# Mutating a minibinder against a DUF3368 protein

The target is a DUF3368 domain-containing protein from Thermoprotei, possibly a single domain of it.

Target sequence: MHTRESLRVVLNTSPPIVLVKLGILKEALNLFSEVEVPRGVLEEIERRRDEVYRELTKLIAKGKIHVEDIRKRLPRLGLGESSVIFLALVKNKVVILDDKRARKLARELGLEVIGTLSILKKLYEKGILKEAPNTLYRHLVEMGFYIDKELFDKVFREGSS

Starting minibinder sequence: DDDDFDDDDEEDEEIEEEIFESLYDYLAKRLKRLLKLLEKSDDDSEVKKRLKQEIKFLKKLLKMAKKQIKKLRRKRRRRRRRRR

Structure prediction before any mutation:
Amino acid sequence: MHTRESLRVVLNTSPPIVLVKLGILKEALNLFSEVEVPRGVLEEIERRRDEVYRELTKLIAKGKIHVEDIRKRLPRLGLGESSVIFLALVKNKVVILDDKRARKLARELGLEVIGTLSILKKLYEKGILKEAPNTLYRHLVEMGFYIDKELFDKVFREGSS
Amino acid sequence: DDDDFDDDDEEDEEIEEEIFESLYDYLAKRLKRLLKLLEKSDDDSEVKKRLKQEIKFLKKLLKMAKKQIKKLRRKRRRRRRRRR
Repeated sequence: MHTRESLRVVLNTSPPIVLVKLGILKEALNLFSEVEVPRGVLEEIERRRDEVYRELTKLIAKGKIHVEDIRKRLPRLGLGESSVIFLALVKNKVVILDDKRARKLARELGLEVIGTLSILKKLYEKGILKEAPNTLYRHLVEMGFYIDKELFDKVFREGSS
Repeated sequence: DDDDFDDDDEEDEEIEEEIFESLYDYLAKRLKRLLKLLEKSDDDSEVKKRLKQEIKFLKKLLKMAKKQIKKLRRKRRRRRRRRR
């Protein structure tokens, strides 16, 4: 994670879902100088009909998240992922993406890609995310955020001390 | 024995080609709009400077997308020759 530079990021759908359900979205936003969400992502989150949309709208009202009026689809990608890529390309921003195909495309387009796991690791290193790694892993799987156990263990073991 | 799992790579390359073609069309339309805006803009240094920066960035993206499309089309042609 590049905290030395002022990171201006665009969020896809899964990162704010994970961060809200862990109760740390507001703290996670402090890692970045600017956080944007395209309207396509907001529409995906609204359709879930859970508390994630409500928490996001609170942060939008406080000016902590900026919404851009972009809802655009690429072939074979979801509306949220497509909208994130379009927004990042025209605004030259870092993308926060977790889907393998979306991450590969973003990298081929020359965009810098950050994953939700990297954000969680940074928050854990700062003492903001206080769950034990095994408990965190279980919560992530229960949320439907699928991570290889070996990858998860490598990330959190290398950051531990 | 496991040569057949390469079929997923071929399908992914076809999807990727479609994506870059759609992206190229979008960026080309946006570039055209920005060039018209630049033509109409007065010599306001901040607005014109931002337009020129965005146009330069879009031209770079269009060149990259075109290169990727050519690369993917070349790969598909070579695969067709092997499969007969």

The site has a nonpolar patch formed by target L74, L77, F86, L89, V90, L105 and L109, bordered by charged residues such as R76, R101 and E108. The binder meets it mainly through I19, F20, L23 and Y26 on helix 2, and L61 and M64 on helix 3.

All structures and outcomes here come from computation, not from measurement. Each variant is made from and compared with the reference, the best design so far. Mutations are always in the binder.

## I15P and E54A

This pair is predicted to bind worse. Binder I15 lies in a loop against target R76, while E54 on helix 3 has no stable partner. The variant cannot be placed reliably on the target. Proline may restrict the loop, but either mutation could be responsible.

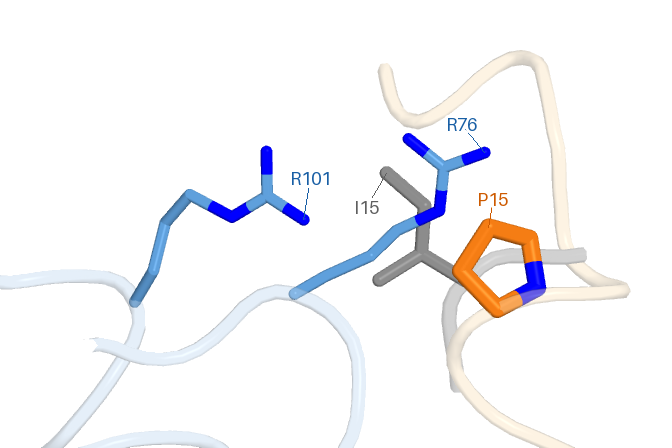
I15P near target R76 and R101, with the old side chain gray, the new one orange and target residues blue. Only one of the repeated predictions is pictured each time, with dashes for its possible hydrogen bonds; some don't hold up in repeat predictions, and the text doesn't count them.

## Y26F

Predicted affinity is essentially unchanged, and the reference stays. Without its hydroxyl, the ring still rests on target F86 and V90 and also reaches K72, while binder L23 loses target L89. The ring appears sufficient for this contact.

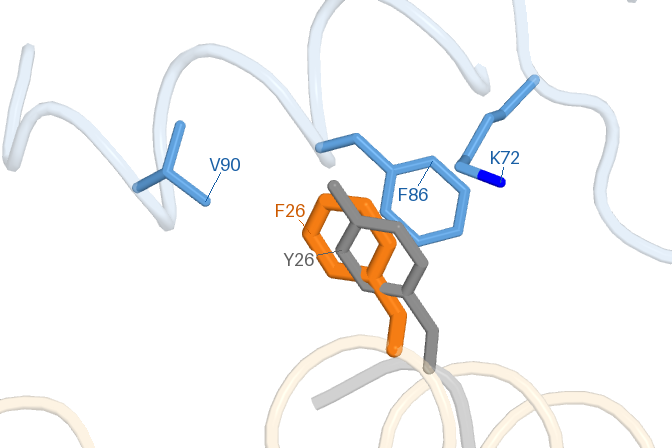
Y26F beside target K72, F86 and V90.

## I15E, F20W and L23R

The modelled interface deteriorates with these mutations. In the reference, I15 contacts target R76, F20 covers L105 and L109, and L23 meets F86, L89 and L109. The variant has no dependable pose. Burying arginine among nonpolar groups is a plausible cost, though it is not tested alone.

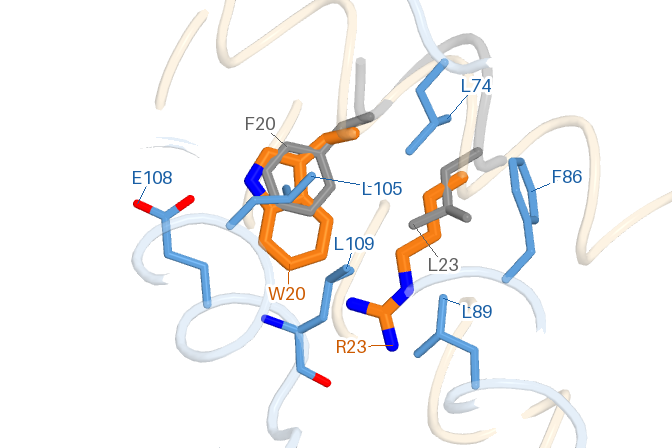
L23R and F20W laid onto the earlier pose, near target F86, L89, L105 and L109.

## E54W

Tryptophan at 54 is predicted to diminish binding. The original glutamate makes no persistent contact with the target, and the variant's placement is uncertain, so the contacts do not explain the loss.

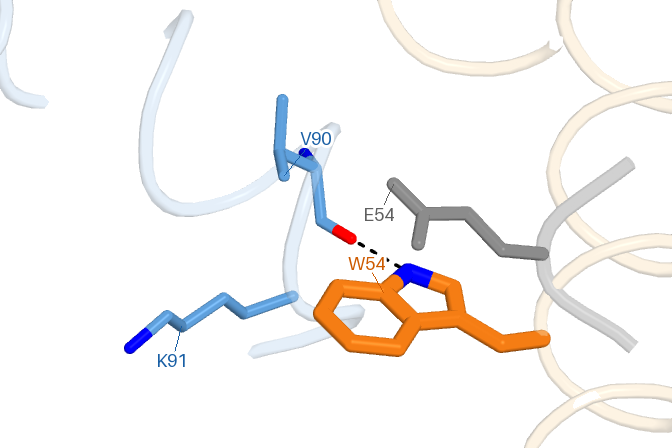
E54W near target V90 and K91.

## F20Y

This variant comes out about level in the prediction and is not kept. Tyrosine retains the ring that lies on target L105 and L109 in the reference, adding a hydroxyl. Its pose is unreliable, however, so whether that packing survives is unclear.

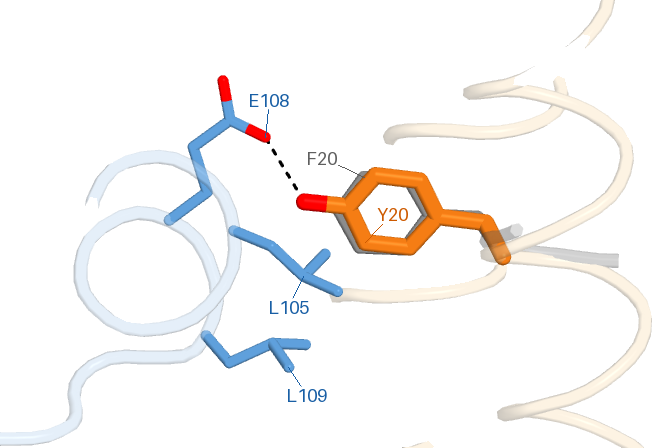
F20Y near target L105, E108 and L109.

## I19F, F20K and F57T

Predicted affinity decreases for this combination, and the model settles on no convincing pose. Binder I19 had packed against target L74, L77 and L105, F20 against L105 and L109, and F57 against N92. A bulkier group at 19, a charge at 20 and a smaller group at 57 could each disturb the fit.

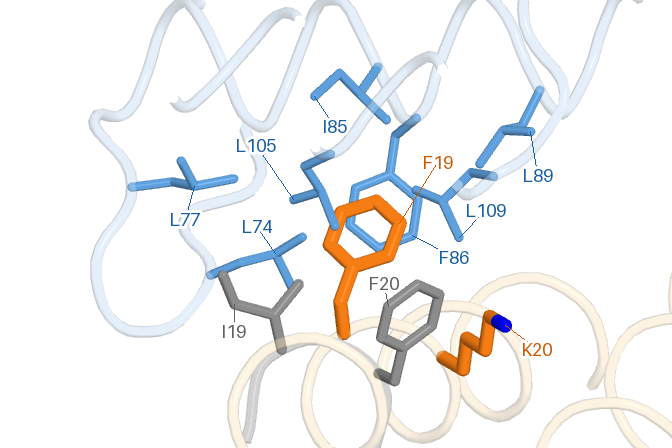
I19F and F20K near target L74, L77, L105 and L109.

## M64N

The modelled interface improves, and this variant becomes the reference. Methionine on helix 3 simply packs against target L109. Asparagine keeps that contact and hydrogen-bonds to the L109 backbone, suggesting that a short polar side chain suits this edge of the patch. Nearby, binder L23 trades target L89 for L74, L27 picks up L89, and Q68 meets E108.

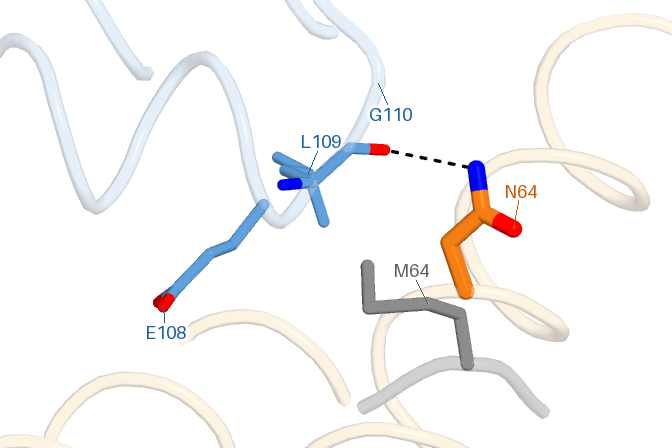
M64N beside target E108, L109 and G110.

## L23R, L61W and N64W

These mutations are predicted to bind far worse, with no trustworthy pose. The reference has L23 on target L74 and F86, L61 on L89 and L109, and N64 bonded to the L109 backbone. Charge in the patch, crowding by the tryptophans and removal of the asparagine may all contribute.

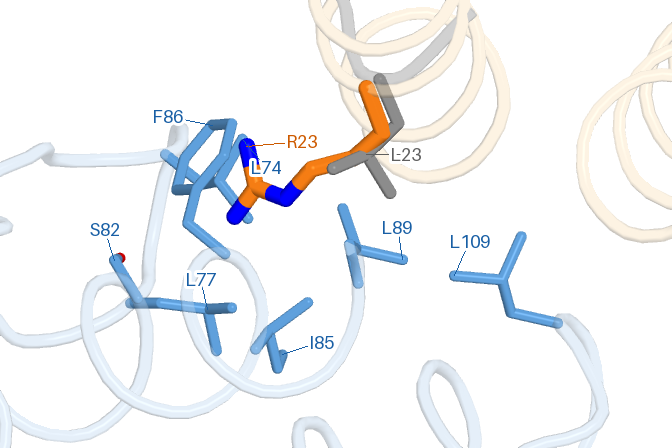
L23R laid onto the earlier pose, near target L74, F86, L89 and L109.

## F20T

Threonine at 20 comes out behind in the prediction, and the binder's position becomes uncertain. This small, polar side chain probably cannot cover target L105 and L109 as phenylalanine does. Together with the neutral F20Y, the result suggests that a broad ring is useful here.

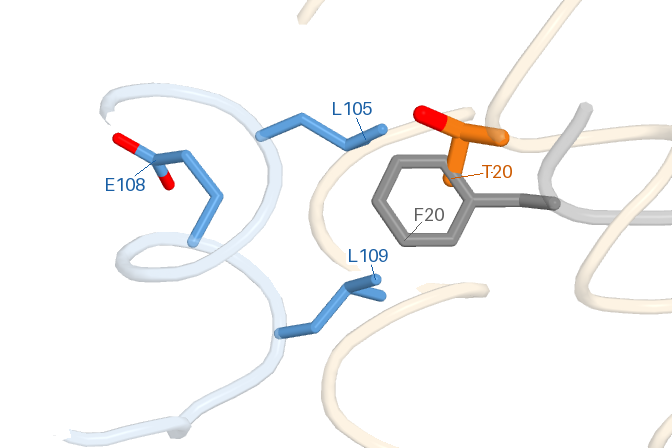
F20T near target L105, E108 and L109.

## D1S, E18T and L61I

Together these are predicted to boost binding, and all three are carried forward. Position 1 has no lasting target contact before or after. T18 only grazes target P75, against which E18 had packed, and I61 keeps leucine's contacts with L89 and L109. Binder E16 loses target L105. These changes offer no clear source for the gain.

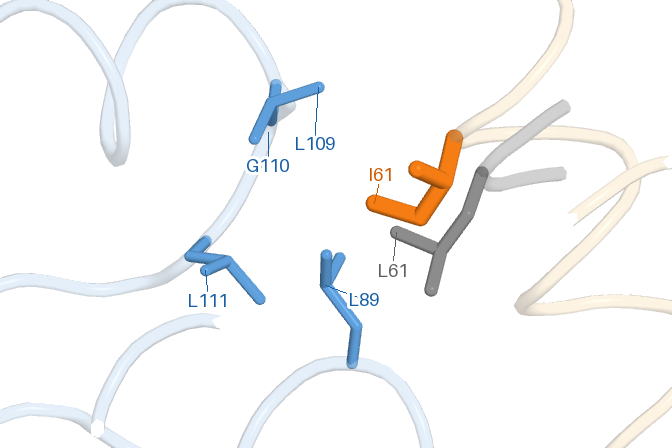
L61I beside target L89, L109, G110 and L111.

## S41A

The prediction hardly moves, so serine is retained. Position 41 lies in a binder loop where neither side chain holds a contact with the target, consistent with the neutral result.

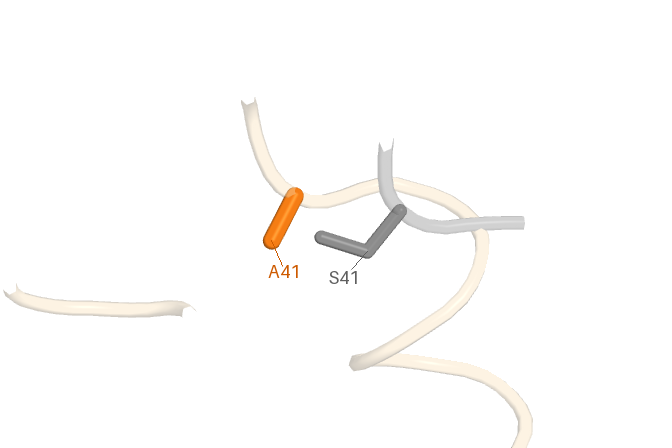
S41A, with no target residue close enough to be drawn.

## I19E and L23I

Predicted affinity increases, making this pair part of the reference. E19 keeps target P75, gives up isoleucine's packing on L74 and L105, and forms a salt bridge with R101. I23 retains L74, F86 and L109 while exchanging L89 for L105.

The pose also shifts. Binder D4 now pairs with target R103 and R107 and packs on I114, while the D12–R101, I15–R76 and E16–K104 contacts (binder residue first) disappear. The gain may reflect a better match of acidic and basic groups, but neither mutation can be credited alone.

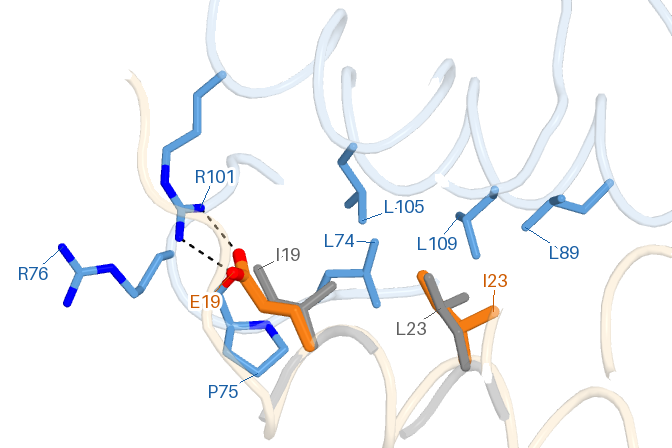
L23I and I19E near target L74, P75, R101, L105 and L109.

## S1H and N64Y

The variant is predicted to bind worse. Position 1 remains without a steady partner. Y64 packs on and hydrogen-bonds to target E108, replacing asparagine's hold on L109. The binder shifts, gaining contacts with target V90 and K93 but losing those of D4 with R103, R107 and I114. The larger ring may fit this edge poorly, although S1H accompanies it.

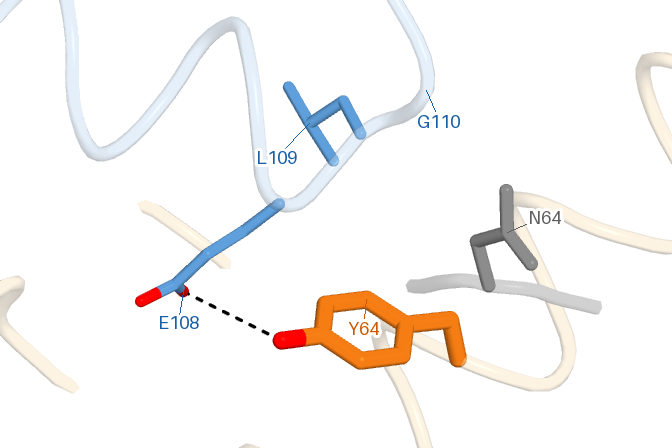
N64Y beside target E108, L109 and G110.

## D7Q, F20H and I23L

This set falls behind in the prediction. Q7 loses aspartate's salt bridge with target K100 and its contact with L151. H20 keeps L105 and hydrogen-bonds to E108, but both it and L23 lose L109. As the pose moves, binder D12 and I15 engage target R76, and D4 leaves R103, R107 and I114. Reduced nonpolar coverage and lost charge pairs are both possible causes.

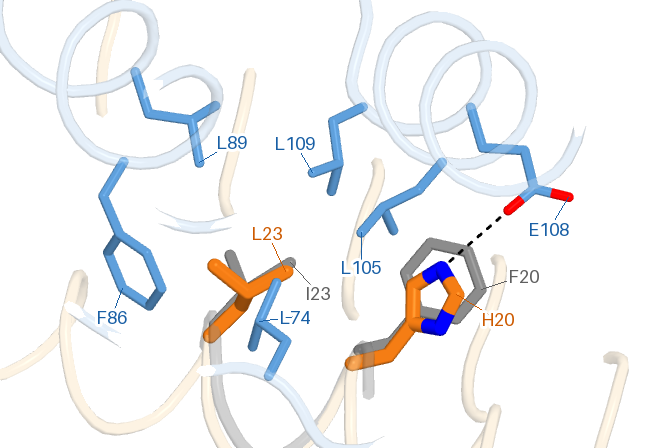
I23L and F20H near target L74, F86, L105, E108 and L109.

## S22I

Isoleucine at 22 is predicted to bind better and joins the reference. Serine on helix 2 makes only marginal contact with target L74, whereas isoleucine packs against both L74 and P75. This single mutation probably helps by extending nonpolar coverage to a part of the patch that serine leaves open.

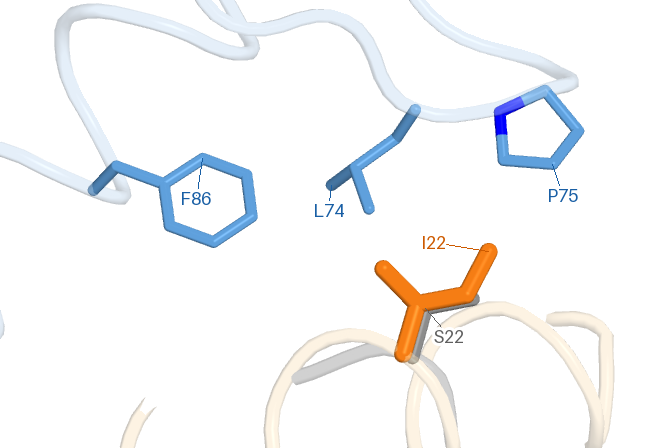
S22I beside target L74, P75 and F86.

## F5D, I15V and Y26F

Predicted binding stays much the same, and the reference is unchanged. D5 loses phenylalanine's packing on target L117, L151 and V155. Position 15 moves from target R101, K104 and L105 to P75 and R76, and F26 adds V90 to K72 and F86.

In the shifted pose, binder D4 loses its salt bridges, while E19 gains target L74 and E16 pairs with K104, though close to the like-charged E108. Gains may offset losses, suggesting that the acidic N-terminal region has more than one workable arrangement.

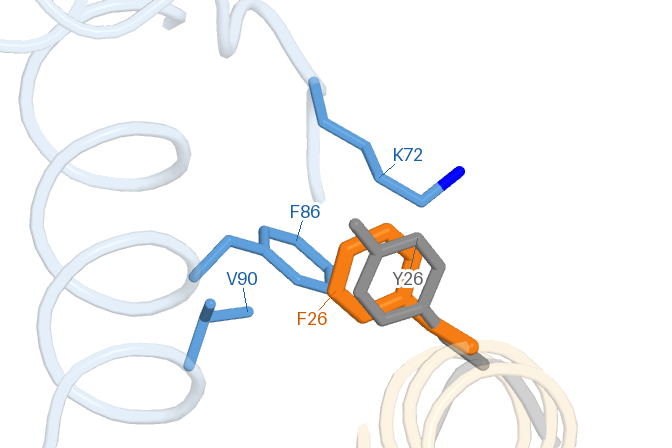
Y26F beside target K72, F86 and V90.

## I23D, R30E and I61V

The modelled interface deteriorates sharply, and the binder adopts a different pose. D23 pairs with target R76 instead of packing on L74, F86, L105 and L109. E30 loses arginine's contact with V90, and V61 meets F86 and L89 instead of L89, L109 and G110. Aspartate is probably ill suited to the nonpolar center, although its effect is not isolated.

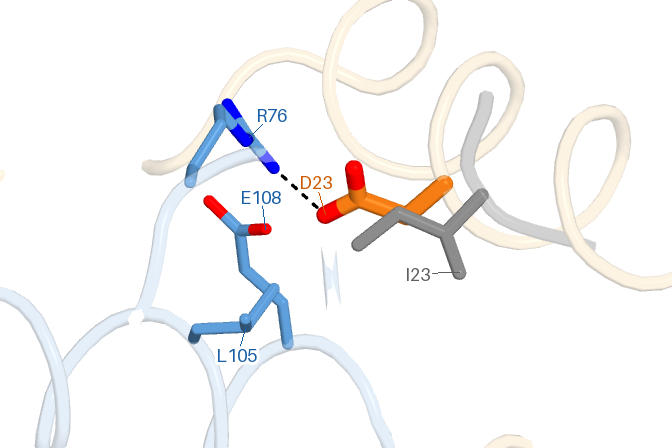
I23D near target R76, L105 and E108, with the old binder laid onto the new pose.

## F5Y and A65V

These mutations are predicted to diminish binding. Y5 hydrogen-bonds to target K121 and keeps V155 but loses L117 and L151, while position 65 only brushes L109 with either side chain. Binder N64 gains a bond to the target E108 backbone, but D9 loses K100, E11 loses K104 and I61 loses L109. Since the variant containing F5D holds level, lost packing at 5 is an incomplete explanation.

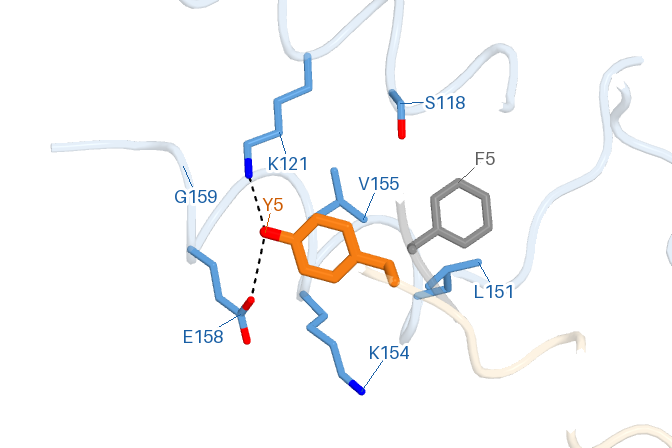
F5Y near target K121, L151 and V155.

## The resulting design

The best design carries D1S, E18T, I19E, S22I, L23I, L61I and M64N. It is predicted to bind far better than the start, and its interface is modelled with confidence.

Final sequence: SDDDFDDDDEEDEEIEETEFEIIYDYLAKRLKRLLKLLEKSDDDSEVKKRLKQEIKFLKKILKNAKKQIKKLRRKRRRRRRRRR

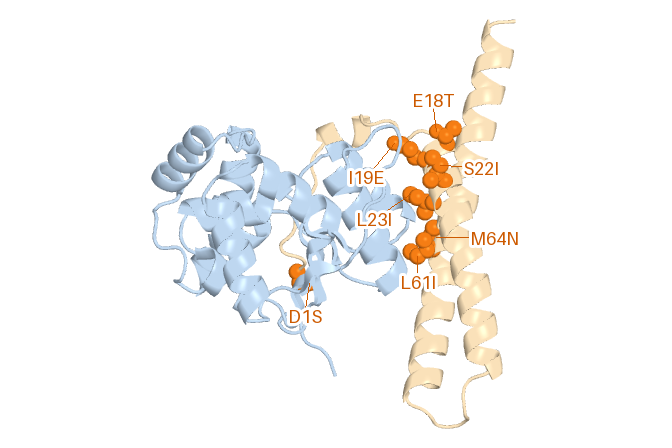
The final complex, with the target pale blue, the binder pale orange and side chains that differ from the start shown as orange spheres.

## What this target wants from a binder

The predictions favor a nonpolar face on helix 2: phenylalanine at 20 over target L105 and L109, isoleucine at 22 against L74 and P75, and isoleucine at 23 among L74, F86, L105 and L109. Either tyrosine or phenylalanine serves at 26, against F86. On helix 3, they favor an aliphatic residue at 61 against target L89 and L109, and asparagine at 64 to reach the L109 backbone.

Around this core, the favored design sets acidic residues against basic ones: binder E19 with target R101, E16 with R76, D7 and D9 with K100, and D4 and E10 with R103 and R107. Binder F5 adds packing on target L117, L151 and V155. These peripheral contacts vary with the pose and are less firmly established.

The predictions argue against threonine at 20 and tryptophan at 54, each tested alone. They also disfavor charge at 20 or 23 and large aromatics at 61 or 64, though that evidence comes only from combined mutations.